Q: The target is the transcription regulator PadR N-terminal domain-containing protein from the Terrabacteria group.

Target sequence: MARTMSEPTYFILAALLDGPSHGYGVIKLAEQESGGRVRLAVGTLYGALDRLAGAGLVELDREETVQGRPRRYYRITPAGREAVTAEAERMRQAARAVTRRISPRTAQA

Starting nanobody, numbered sequentially along its chain: QLQLVESGGGLVQAGGSMRLSCAASRNTDNFNMGWHRQAPGKQRELVAKIYRSHTTYADSVKGRFTISRDNTKNTVYLQMNSLKVEDTAVYYCAALDVLTLDDYWGQGTQVTVSS

Predicted structure:
């Protein structure tokens, strides 16, 4: 089976590139930037964040109480930043395999 | 389908040094490789991890332990200097796939530090 980063993982990490965030901020950004393909329920998101933390790609930034309920903020680690950047480059190279072949005819002159 | 085999553990006097090795069955470039340890009666704890050029150390080992890797041998090392009795534990190699988030563990190697 091919080993690739899932779209939900990719967009969760991408959403954390600009700083720590809590679940609702990540959910909204992931949906926006995926063009609607990644729509995460809150429980699914926090399960994914726990697995990402276990892999060393994110970590708890802080925990605070909002209206009597805990709110956890996560941040991307340096390892996480490199992992998502490497995956972005892999996808860029894959896209070039197509776009090079449908480029304007100037290369044929 | 990654297999990890630790070696290099044993008995060492306090103040001494020891190097652990973790041989992986294939390339580990997309794995966050690490060492964890479990002392008797305690929970397993992270010691060090390495992903590409990024390293992380537990506070209790900073300045004494160094994690490194040799990609040509698919091997990760833990150099342990200035060993203390409290470093006595079973040391486990772990590989955490940064793409799939699957984890893989070795069977562990005993490190015993005597005074």

A: All structures and outcomes here come from computation, not from laboratory measurement.

Q: Briefly, what does the binder edit D97S do to binding?

A: It is predicted to improve it, so this becomes the running best. D97 in CDR3 forms a salt bridge with target R3, whereas serine only grazes target A55. Binder F31 also stops resting against R3. These lost contacts do not explain the gain.

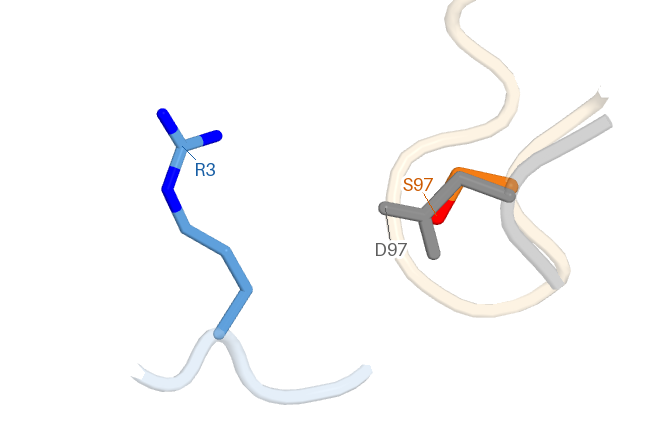
D97S beside target R3, with the old side chain gray, the new one orange and the target residue blue. Throughout, dashed lines are the polar contacts of just the one model drawn; the text follows the consensus of the predictions, so the two can differ.

Q: Is the T55P variant worse at binding the target than the running best?

A: Yes, it is predicted to be worse, and the edit is dropped. Neither threonine nor proline at this CDR2 position keeps up a contact with the target. Proline restricts the backbone, so the cost may be indirect.

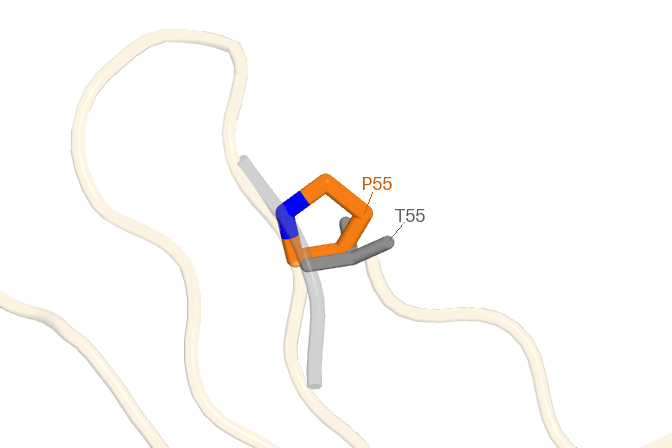
T55P, with no target residue near enough to be drawn.

Q: What happens to binding when the binder carries S97M+L99M+L101Y?

A: Predicted binding deteriorates sharply, so the running best stays. In its CDR3, S97 grazes target A55, L99 lies against target R3 and M5, and L101 against target R51 and L52. The variant cannot be placed reliably. The new side chains may fit this surface poorly, but no single edit can be blamed.

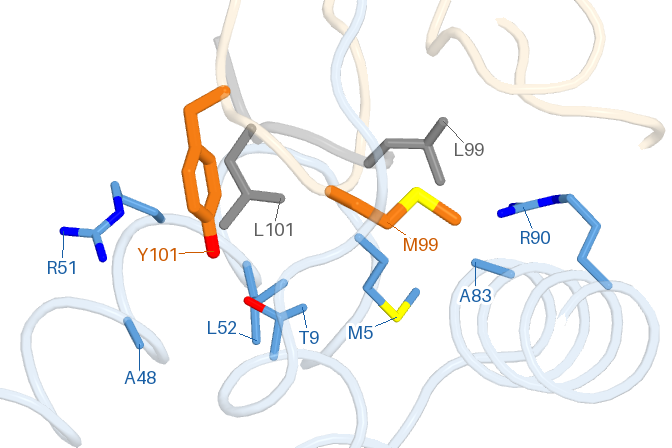
L99M+L101Y among target residues including M5, R51 and L52.

Q: And N30D+K49R+S97D, in brief?

A: It improves predicted binding, and all three edits carry forward. In CDR1, N30 has no lasting contact, but D30 forms a salt bridge with target R3. The restored D97 does too, and binder F31 settles against R3 again. In CDR2, K49 only brushes target G56, while R49 hydrogen-bonds to the backbone of target G54. Acids around the positive R3 and arginine's longer reach are both plausible reasons, though this step cannot separate them.

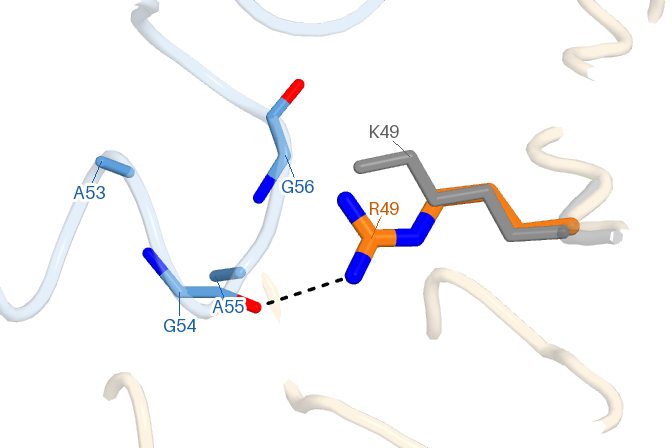
K49R beside target A53, G54, A55 and G56.

Q: Does N32V+S53Q+D103S bind worse than the running best?

A: Yes, far worse in the prediction, and it is set aside. N32 in CDR1 hydrogen-bonds to the backbone of target A55. Valine's side chain cannot do that, and only skims A55 and L57. Binder position 53 loses a faint touch on target E82, and position 103 has no stable contact either way. The missing hydrogen bond is a likely cause, though it is not isolated.

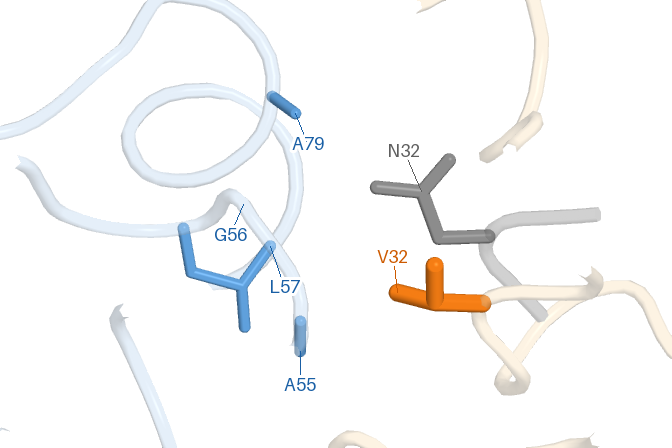
N32V near target A55, G56, L57 and A79.

Q: What happens to binding with V98I?

A: It is expected to deteriorate greatly, so valine stays. V98 in CDR3 nestles against target L57 and A83. Isoleucine keeps L57 but loses A83, while binder L99 picks up target T4. One extra carbon costing so much suggests that this hydrophobic spot is selective about shape.

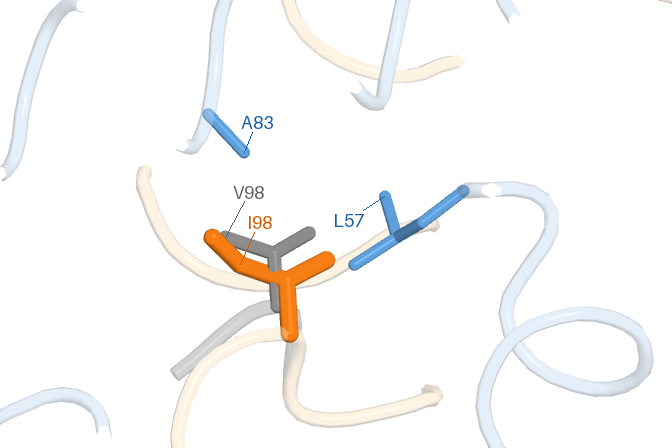
V98I beside target L57 and A83.

Q: Briefly, how does S53Q+T55P+L96I affect binding?

A: It improves computed binding, giving a new running best. I96 in CDR3 sits against target A55, as leucine does. In CDR2, Q53 gives up serine's light touch on target E82, and P55 still has no lasting contact. Binder F31 loosens from target R3. The contacts leave the gain unexplained, but T55P, unfavorable alone earlier, can evidently belong to a favorable combination.

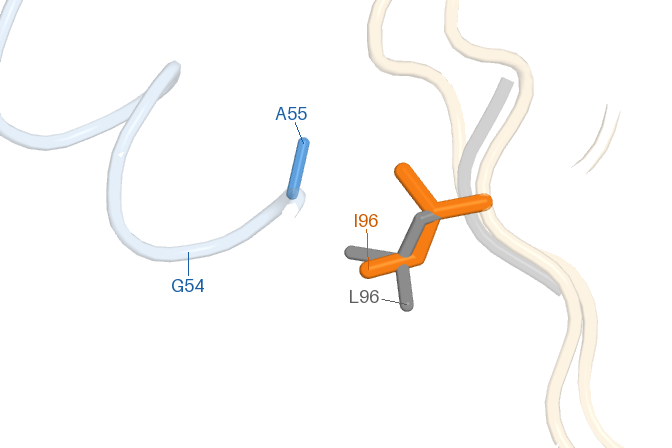
L96I beside target G54 and A55.

Q: Is D30S+Y51L+V98I a worse binder than the running best?

A: Yes, it is predicted to be much worse and is discarded. The edits remove the acid that pairs with target R3, the CDR2 ring that covers target A79, E82 and A83, and the valine against target L57 and A83. No dependable arrangement emerges for the variant. V98I is already costly alone, but the other edits may contribute.

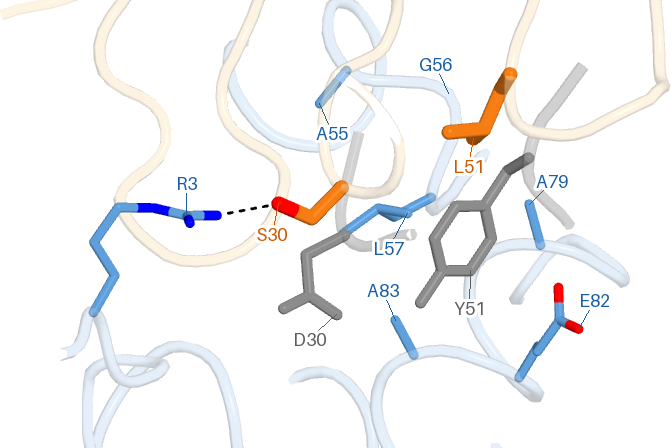
Y51L+D30S with target residues including R3, A79, E82 and A83.

Q: What happens when the binder carries N32I+R52M+D97Y?

A: Modelled binding falls steeply, and nothing is kept. I32 trades the hydrogen bond to target A55 for packing against A55 and L57. M52 in CDR2 still lies on target E82 but lacks arginine's salt bridge. Y97 leaves target R3 to rest on M1 and hydrogen-bond to the A2 backbone. Binder D30 and T100 also lose R3. Binder R49 gains a hydrogen bond to the target's A55 backbone and binder L99 reaches target T4, but the new contacts apparently cannot replace the lost polar ones.

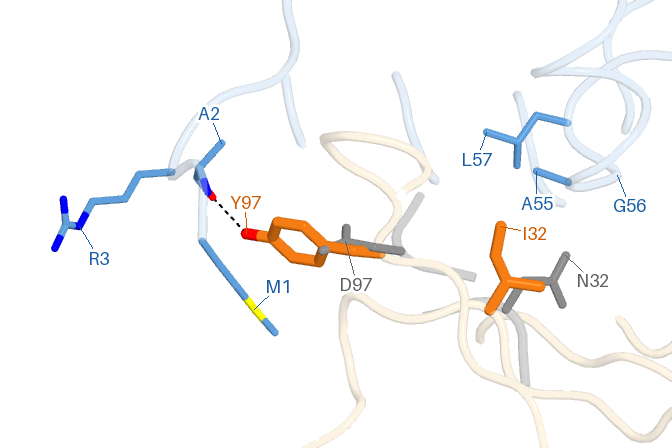
N32I+D97Y with target residues including M1, A2, R3, A55 and L57.

Q: In short, what does D30L+T100N+L101F do to binding?

A: It severely impairs predicted binding, so the running best stands. There, D30 and T100 engage target R3, and L101 meets target R51 and L52. The variant has no trustworthy placement, so lost charge pairing and crowding by the phenylalanine are only possibilities.

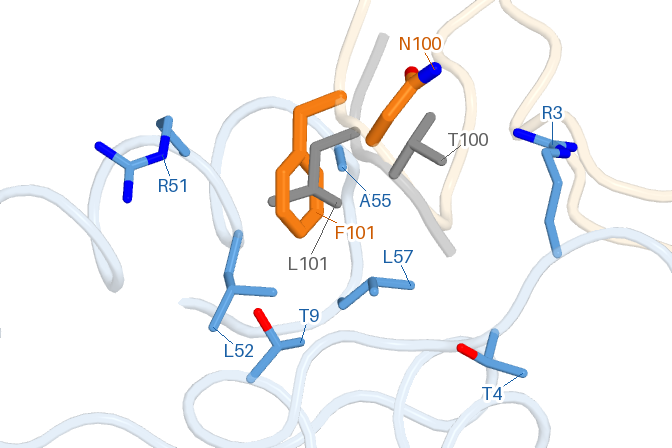
L101F+T100N with target residues including R3, R51 and L52.

Q: Is the Y51I variant worse at binding?

A: Yes, far worse by prediction, and tyrosine stays. Y51 spreads across A79, E82 and A83 on a target helix, and with isoleucine the binder's position becomes uncertain. A broad aromatic side chain probably covers this patch as a smaller aliphatic one cannot, which also fits the variant containing Y51L.

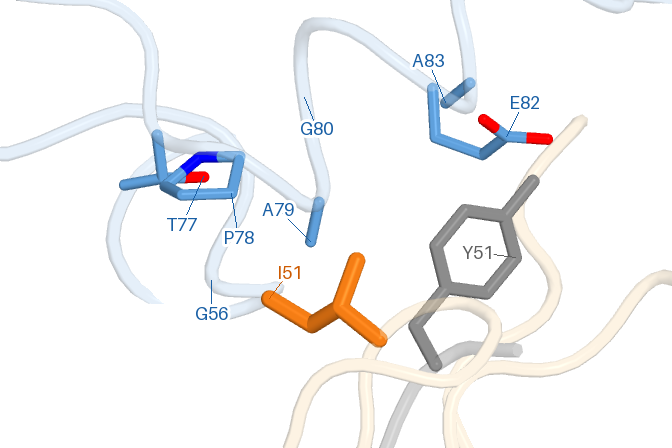
Y51I laid onto the earlier design's pose, near target residues including A79, E82 and A83.

Q: What becomes of binding with F31Y+R49K+D97S?

A: It is computed to deteriorate, and the edits are dropped. Y31 loses phenylalanine's slight touch on target R3. K49 skims target A53 through G56 without arginine's hydrogen bond. S97 loses the salt bridge to R3, and binder D30 loses its own too. D97S is favorable in the first step, so either its effect depends on context or the accompanying edits outweigh it.

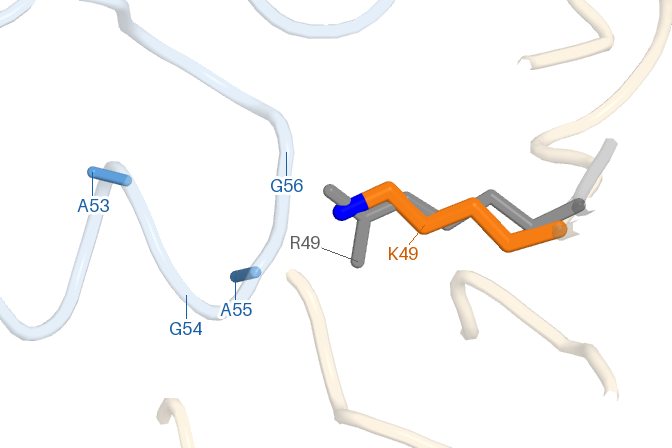
R49K beside target A53, G54, A55 and G56.

Q: Briefly, R49K+D97N+T100S and binding?

A: The prediction is that they impair it, leaving the running best unchanged. K49 again lacks the hydrogen bond to target G54. Neutral N97 only brushes target A2, and neither it nor binder D30 forms a salt bridge with R3. S100 exchanges packing on R3 for a backbone hydrogen bond to target R51, and binder L99 gains target T4. Asparagine resembles aspartate in shape, so the missing charge is a reasonable suspect.

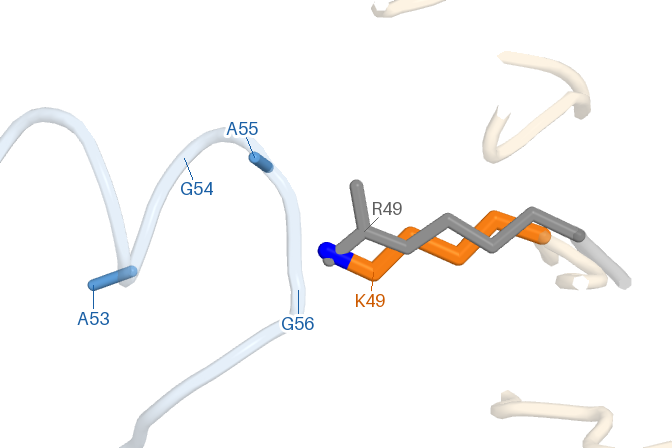
R49K with the target stretch from A53 to G56.

Q: Does F31W+V98L+T100D bind worse than the running best?

A: Yes, it is expected to bind much worse and is not adopted. Beforehand, F31 grazes target R3, T100 leans on it, and V98 fits against target L57 and A83. The new contacts cannot be assigned with confidence. A poor fit for leucine would echo V98I, but the other edits could also be responsible.

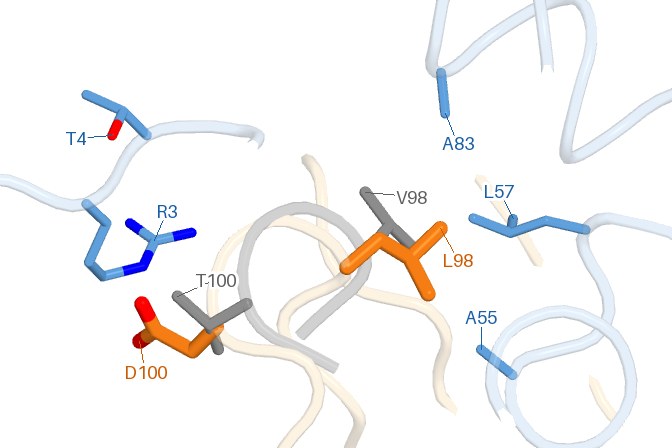
V98L+T100D laid onto the earlier design's pose, near target residues including R3, L57 and A83.

Q: What happens to binding with N32T+R49K+D103P?

A: Predicted binding stays about level, and the running best is retained. T32 preserves the hydrogen bond to the target's A55 backbone and adds packing there. K49 here hydrogen-bonds to the backbone of target A53 and G54, and P103, like aspartate, makes no lasting contact. Binder H54 switches from packing on target E82 to hydrogen bonding, and binder I96 gains target G54, while V98 loses target A83 and T100 loses target R3. Keeping the backbone bonds and salt bridges may be why these edits are tolerated.

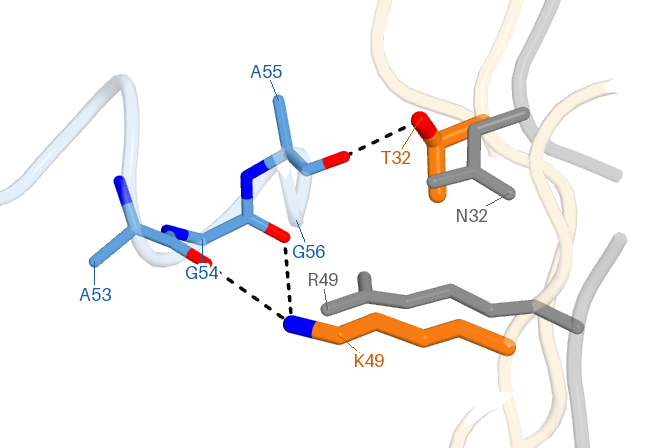
R49K+N32T beside target A53, G54, A55 and G56.

Q: And the effect of D29I+R49K+D97N, briefly?

A: It greatly impairs modelled binding and is not kept. K49 lacks the bond to target G54, N97 loses the salt bridge to target R3, and binder D30 loses its bridge as well. Position 29 in CDR1 has no steady partner on the target before or after, so the contacts do not explain why this fares worse than R49K+D97N+T100S.

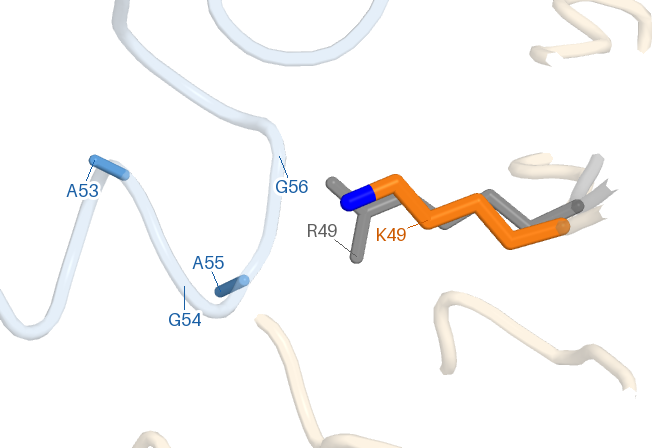
R49K near target residues A53 through G56.

Q: Which design is best overall?

A: The one from the seventh step, which differs from the start by N30D+K49R+S53Q+T55P+L96I, with position 97 back to aspartate. It is predicted to bind far better than the start, with a confidently modelled interface.

Final sequence: QLQLVESGGGLVQAGGSMRLSCAASRNTDDFNMGWHRQAPGKQRELVARIYRQHPTYADSVKGRFTISRDNTKNTVYLQMNSLKVEDTAVYYCAAIDVLTLDDYWGQGTQVTVSS

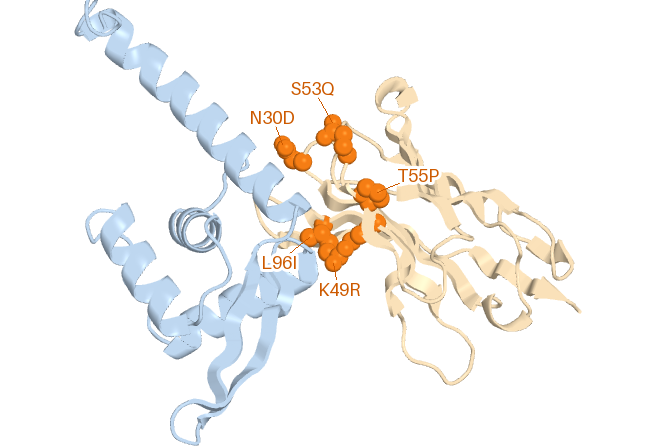
The final complex, with the target pale blue, the binder pale orange and side chains that differ from the start as orange spheres.

Q: What does this target want from a binder?

A: The predictions favor aspartates at binder positions 30 and 97 around target R3. Once both are present, every variant replacing D97 also loses the D30 salt bridge. They favor hydrogen-bonding side chains facing the target's G54 and A55 backbone: asparagine or perhaps threonine at 32, and arginine at 49, which bonds more consistently than lysine.

Against the target helix spanning P78 to A83, the favored design uses Y51, H54 and a positive R52 paired with target E82. Its CDR3 supplies close packing through I96, V98, L99, T100 and L101.

The clearest edits to avoid are Y51I and V98I, each predicted to be very costly alone. Hydrophobic residues at 32, aromatics at 101 and loss of the charge at 52 also look unfavorable, though they appear only alongside other edits.